# Design review: a helical minibinder against Darcynin

The binder covers one face of a helix in Darcynin, a protein from Alphaproteobacteria, along with the following loop and part of a nearby strand. This surface is polar at the start of the helix and largely hydrophobic toward the loop.

Target sequence: MTWTIFVTLRATPQWLQQTPQDRETIAAACLAEVMVDDRVTMRFFDAEAFSGVCSDVAVFETTDMVAYYFTMERLRNTALISAPYFEIVAIIPALENGFRLFRRAEQERAA

Starting design, 85 residues: GLKELNKELSKLIKEAERIVKAMKAAGEQEKNKSARKLRGALAAAKIFTRYDEDTGLWVAADENAAEVLIKKLKKALKQFRKDNG

Predicted complex (target, then binder):
Amino acid sequence: MTWTIFVTLRATPQWLQQTPQDRETIAAACLAEVMVDDRVTMRFFDAEAFSGVCSDVAVFETTDMVAYYFTMERLRNTALISAPYFEIVAIIPALENGFRLFRRAEQERAA
Amino acid sequence: GLKELNKELSKLIKEAERIVKAMKAAGEQEKNKSARKLRGALAAAKIFTRYDEDTGLWVAADENAAEVLIKKLKKALKQFRKDNG
Repeated sequence: MTWTIFVTLRATPQWLQQTPQDRETIAAACLAEVMVDDRVTMRFFDAEAFSGVCSDVAVFETTDMVAYYFTMERLRNTALISAPYFEIVAIIPALENGFRLFRRAEQERAA
Repeated sequence: GLKELNKELSKLIKEAERIVKAMKAAGEQEKNKSARKLRGALAAAKIFTRYDEDTGLWVAADENAAEVLIKKLKKALKQFRKDNG
């Protein structure tokens, strides 16, 4: 079963003061240290134009929530969090089609 | 330009993918430091590119993004070959 975890982020003034080249270098270096467990993948989305509460969304996918937990511990240890360059606003774990899975399980119990 | 950089970047991503796949099939080479750094560099490259199925290339957002990823992957591959060659 695949978990999808939406991590909403707010870029800090320290991040916004970096040049575009420095931002790319920092992000690539930090994420290369974080994303070392192929049981966890991440996609990154710009949200500033659409959201009043966050600048970016990192979307993690995994079948192993412990692997996700270790990945987040690695993230916390990078400049992305510790400088700080980003603040974590919310962490929203979700199951795609989770209600359908629940209904199927309830139907099987009732049978 | 960006097109040429994306071709070089895609070549590096494909090479890194081949190595990571071979290590995973062998079961043990993923444990050394340079193998870990190569997997991380590959993952970062995939986060900051989009795969274009029509061309078969990973496309970076711009030249700066492509250059950063190329540099990171080249360094990781060089170190991996040095440690495991």

All structures and outcomes here are computed predictions, and measured binding could differ.

In the starting design, binder helix 2 sets A43, A44, I47 and F48 against a patch formed by target A27, L31, A32, M35 and M42, while binder R39 hydrogen bonds to the backbone of target V36. On helix 3, binder N64, V68 and K72 meet target Q21, T25 and A29. Helix 1 contributes a salt bridge from K24 to target D38. Each design is made from, and compared with, the working design, meaning the best so far.

## 1. V68R and L69I

With V68R and L69I in helix 3, the binder is predicted to bind far more weakly. Binder V68 originally rests on target T25, and L69 only grazes target A28. The variant cannot be placed reliably on the target. A long, charged arginine may fit poorly where valine sits, though either mutation could be responsible. The starting design remains the working design.

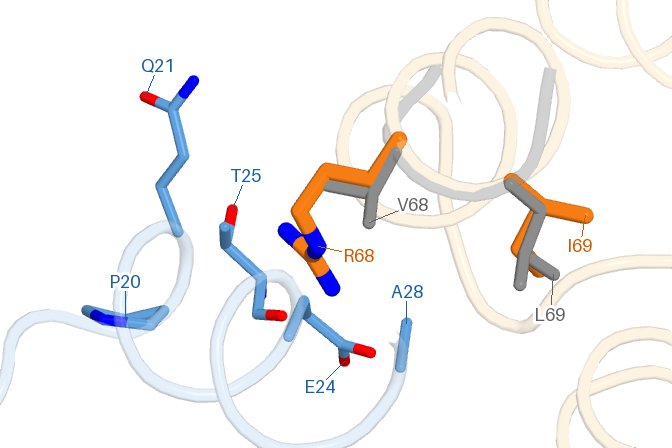
V68R and L69I laid onto the earlier pose near target E24, T25 and A28, with old side chains gray, new ones orange and target residues blue. In every panel, a dashed line is a polar contact in that particular model; the description keeps to bonds found in a majority of the models.

## 2. R36V and D62V

The pair R36V and D62V is predicted to be advantageous. Binder R36, in helix 2, touches target V36 but brings its positive charge close to target R74. Valine keeps the contact and plausibly relieves the repulsion. Binder position 62 lies in a loop, with no lasting target contact before or after. Elsewhere, binder R39 gains contact with target D38, and binder A65 with target E24. The mutations' separate effects are unknown, and both enter the working design.

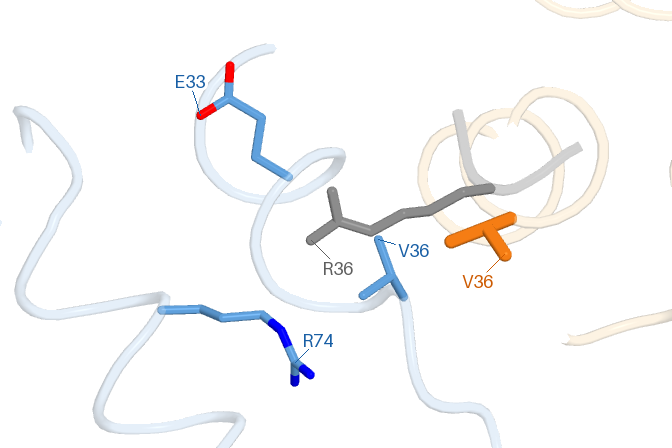
R36V beside target E33, V36 and R74.

## 3. A43R, V68W and L69R

Combining A43R, V68W and L69R is predicted to be severely damaging. In the working design, binder A43 meets target M35, V68 meets target E24 and T25, and L69 brushes target A28. No dependable complex emerges for the variant. Added bulk and charge on both contact helices may keep them from seating, and the mutations are dropped.

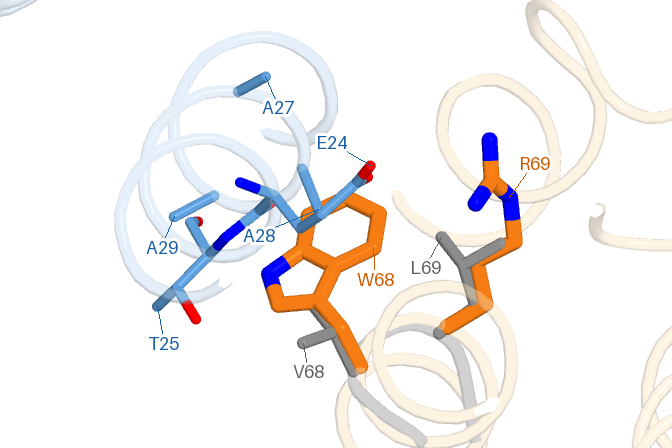
V68W and L69R laid onto the earlier pose near target E24, T25 and A28.

## 4. I47V

I47V alone gives a binder predicted to bind much more weakly. Binder I47 reaches from helix 2 to target L31 and M42, bridging the target's helix and strand. With valine, the binding arrangement becomes uncertain. Valine is only one carbon smaller, which suggests that this hydrophobic site needs isoleucine's reach. I47 stays.

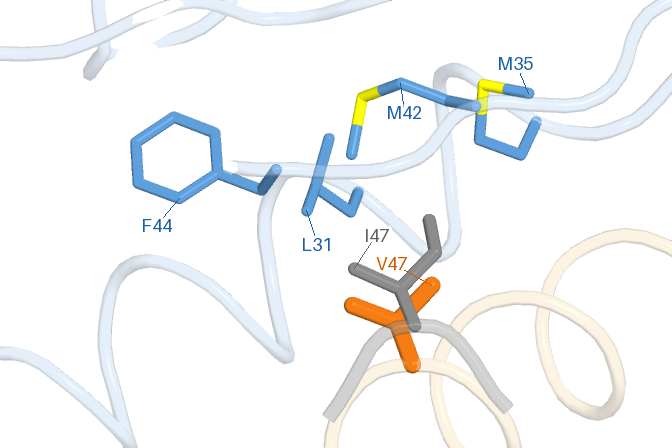
I47V among target L31, M35, M42 and F44.

## 5. A43L and V68I

Together, A43L and V68I are predicted to be highly damaging. Binder A43 lies against target M35, and V68 against target E24 and T25. Both replacements are larger hydrophobic residues, yet the variant finds no convincing position on the target. One or both may be a poor match in shape, and neither is kept.

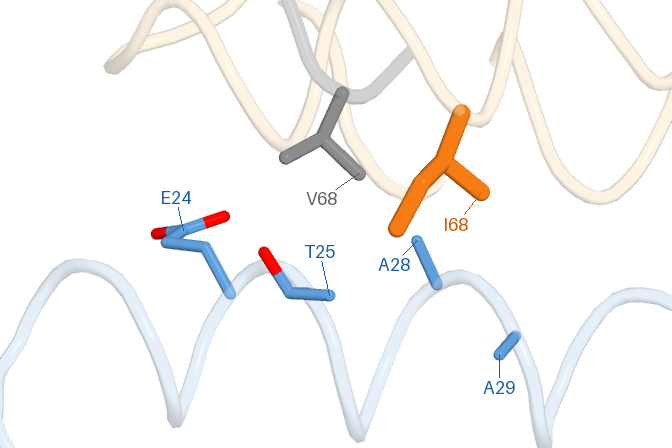
V68I beside target E24, T25, A28 and A29.

## 6. F48L

After F48L, the binder is predicted to bind more tightly. Phenylalanine at this helix 2 position contacts target A27 and L31. Leucine keeps both and adds target A28, although binder R39 loses its contact with target D38. Leucine probably follows this alanine-rich surface better than a rigid ring does. F48L joins the working design.

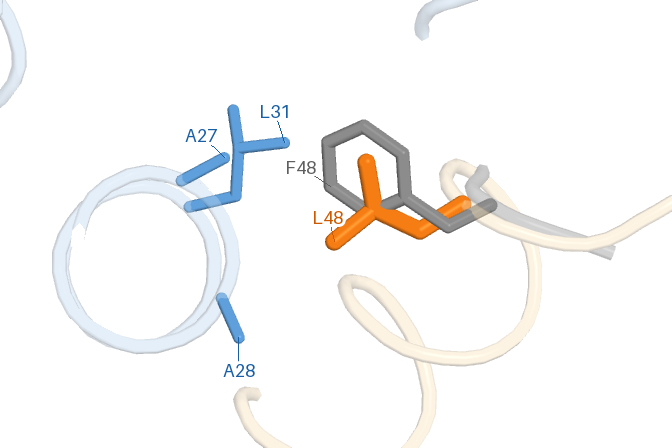
F48L against target A27, A28 and L31.

## 7. L48S

L48S is predicted to be very damaging. Binder L48 covers target A27, A28 and L31, whereas the serine variant has no reliable bound structure. A short, polar side chain likely leaves these hydrophobic residues uncovered. The working design keeps leucine.

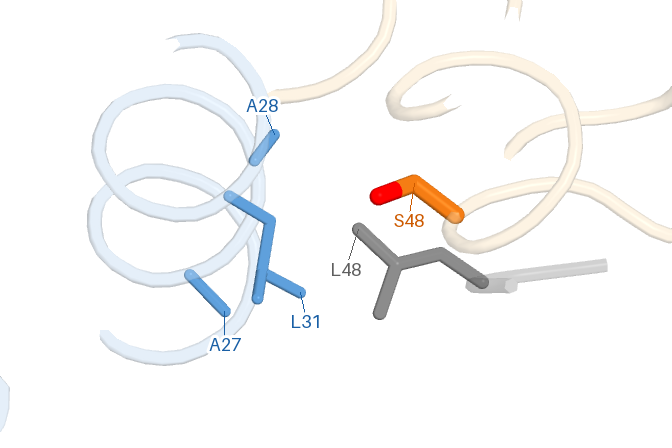
L48S against target A27, A28 and L31.

## 8. A44M

The A44M design is predicted to bind far more weakly. Binder A44, in helix 2, tucks its methyl group against target L31 and A32. With methionine, the binder's placement is unresolved. The helices probably approach too closely here to admit a long side chain, and A44 is retained.

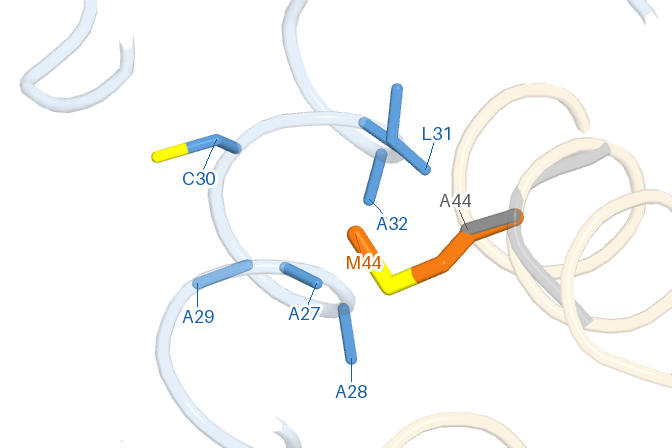
A44M laid onto the earlier pose near target A28, L31 and A32.

## 9. L48I and L69F

Introducing L48I with L69F is predicted to be strongly damaging. Binder L48 sits on target A27, A28 and L31, while L69 skims target A28. The new contacts cannot be read with confidence. Isoleucine branches nearer the backbone and may not reproduce leucine's fit, but the phenylalanine could also contribute. Both are set aside.

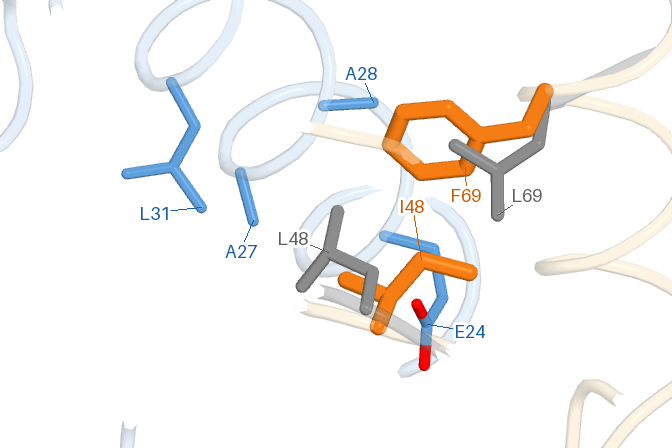
L48I and L69F laid onto the earlier pose near target E24, A27, A28 and L31.

## 10. A43K and L48F

A binder carrying A43K and L48F is predicted to bind much more weakly. The mutations replace the alanine against target M35 and the leucine against target A27, A28 and L31, leaving no trustworthy model of the complex. L48F undoes the gain of design 6, and a long, charged lysine may sit badly beside target M35. The working design is unchanged.

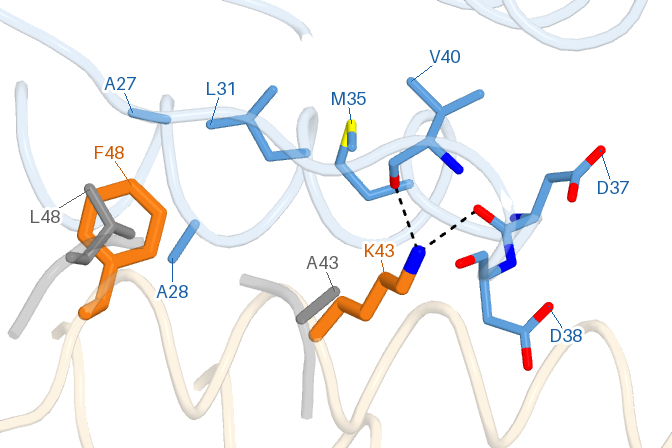
L48F and A43K with target A27, A28, L31, M35 and D38.

## 11. A43N

A43N is predicted to be advantageous. Where alanine simply touches target M35, asparagine keeps that contact and hydrogen bonds to the M35 backbone and to target D38. Nearby, binder I47 loses contact with target L31 and now lies against target M35 and M42. A compact, neutral amide seems to suit the polar groups of the target's loop, whereas arginine, leucine and lysine here all appear in poorly performing combinations. A43N is carried forward.

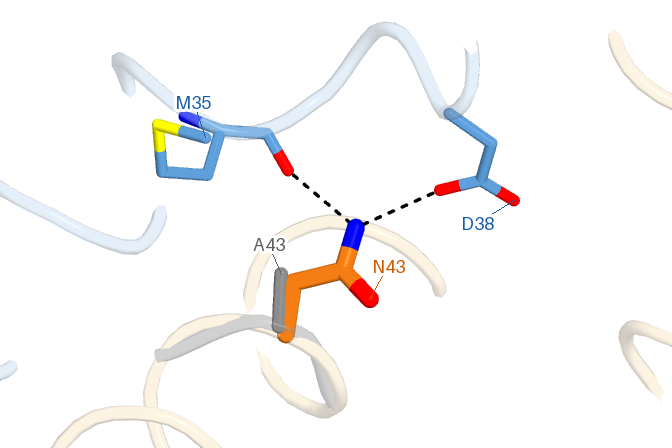
A43N beside target M35 and D38.

## 12. I47V and A61S

Pairing I47V with A61S is predicted to be severely damaging. Binder I47 contacts target M35 and M42, while valine contacts target L31 and M42. Binder loop position 61 makes no persistent contact as alanine or serine. Given design 4, the shorter side chain at 47 is the likelier cause. Neither mutation is adopted.

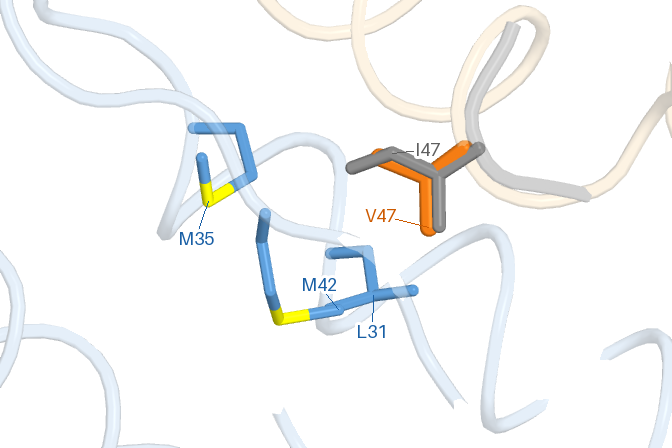
I47V among target L31, M35 and M42.

## 13. I47V and N64I

With I47V and N64I, the design is predicted to bind more weakly. Valine again trades target M35 for L31. In helix 3, binder N64 touches target Q21 and E24, but isoleucine here reaches only Q21. Binder V68 also loses target T25, and binder K72 loses target A29. I47V probably contributes, while the effect of N64I cannot be separated. The working design stands.

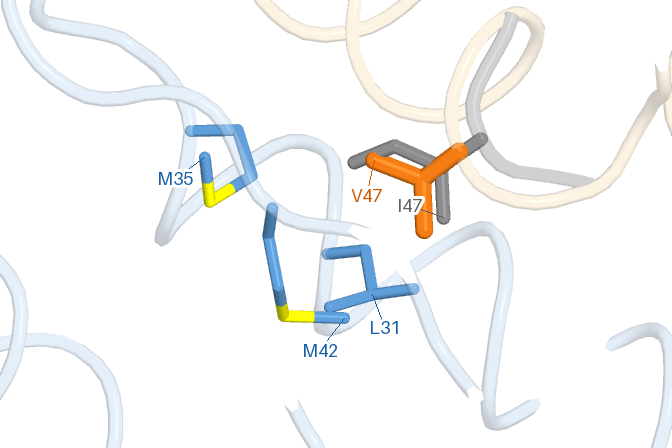
I47V with target L31, M35 and M42.

## 14. V62D, N64I and K72D

The design combining V62D, N64I and K72D is predicted to bind more tightly. Binder I64 keeps asparagine's contacts with target Q21 and E24 and adds target P20, whose nonpolar ring is a plausible partner for isoleucine. Binder K72 lies along target A28, A29 and A32, whereas the shorter aspartate only just reaches A28 and A29. Position 62 returns to aspartate, still without a stable contact, and binder V68 loses target T25. These mixed changes do not fully explain the gain or single out one mutation. All three enter the working design.

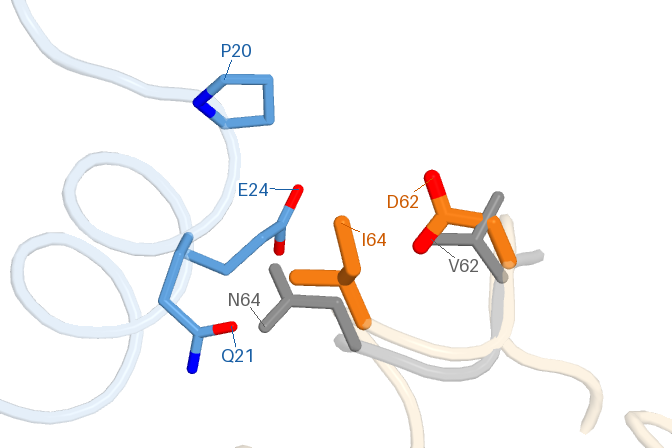
N64I and V62D, shown with target P20, Q21 and E24.

## 15. V36P, G40I and V68I

The set V36P, G40I and V68I is predicted to be highly damaging. Binder V36 contacts target V36, G40 lightly touches target L31, A32, M35 and V36, and V68 meets target E24. The variant has no well-defined binding mode. Proline may distort helix 2, and isoleucine may crowd the space that glycine leaves. V68I, also present in design 5, could share the blame. None is retained.

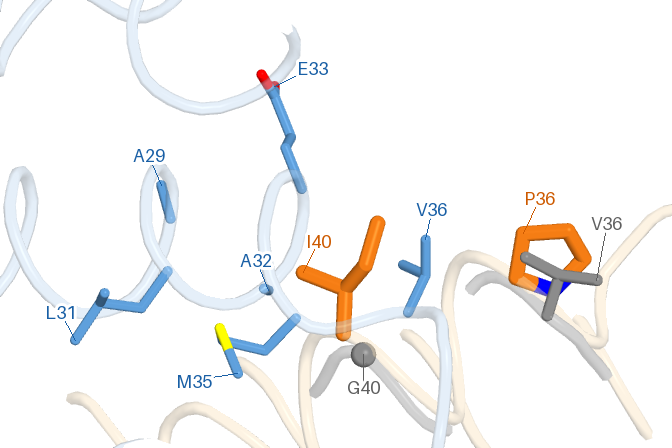
G40I and V36P laid onto the earlier pose near target L31, A32, M35 and V36.

## 16. L69F

On its own, L69F is predicted to be damaging. Phenylalanine turns leucine's glancing contact with target A28 into a full one, but binder L48 loses its contact with that same residue. The ring may therefore displace useful packing by helix 2. L69 stays.

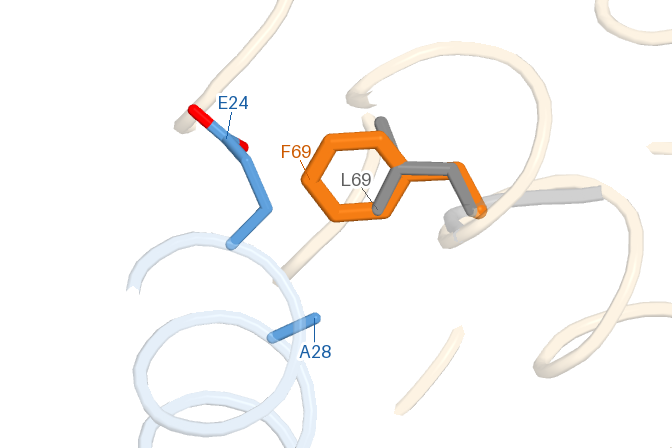
L69F beside target E24 and A28.

## The resulting design and what Darcynin wants

Design 14 is the best overall: GLKELNKELSKLIKEAERIVKAMKAAGEQEKNKSAVKLRGALNAAKILTRYDEDTGLWVAADEIAAEVLIKDLKKALKQFRKDNG

It differs from the start by R36V, A43N, F48L, N64I and K72D. It is predicted to bind far more tightly than the starting design, and its interface is modelled with confidence.

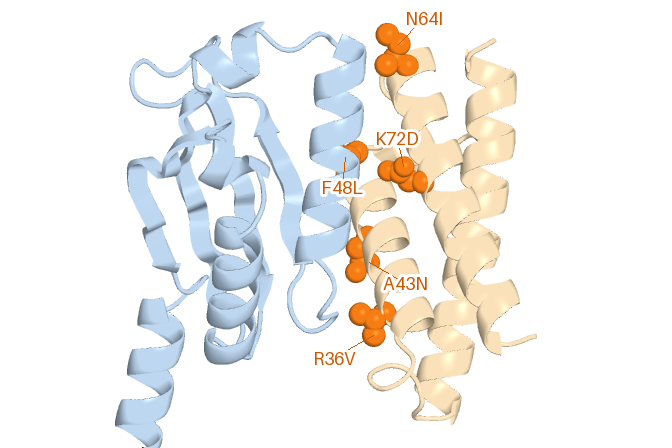
The final complex, with the target pale blue, the binder pale orange and side chains that differ from the start as orange spheres.

The predictions favor a closely fitted hydrophobic face on binder helix 2: a small alanine at 44 against target L31 and A32, isoleucine at 47 reaching target M35 and M42, and leucine at 48 over target A28 and L31. Along the target's loop, the favored design has N43 and R39 hydrogen bonding to the backbones of target M35 and V36, respectively, and an uncharged valine at binder position 36, where arginine sits near target R74. On helix 3, I64 covers target P20, Q21 and E24, with A65 and V68 also against E24. Support for the residues at binder positions 36, 64 and 72 comes only from combined mutations.

The predictions disfavor methionine at 44, valine at 47, serine or phenylalanine at 48, and phenylalanine at 69. With less certainty, because the mutations come in combinations, they also argue against enlarging binder G40 or V68, and against proline at 36, isoleucine at 48, or arginine, lysine or leucine at 43.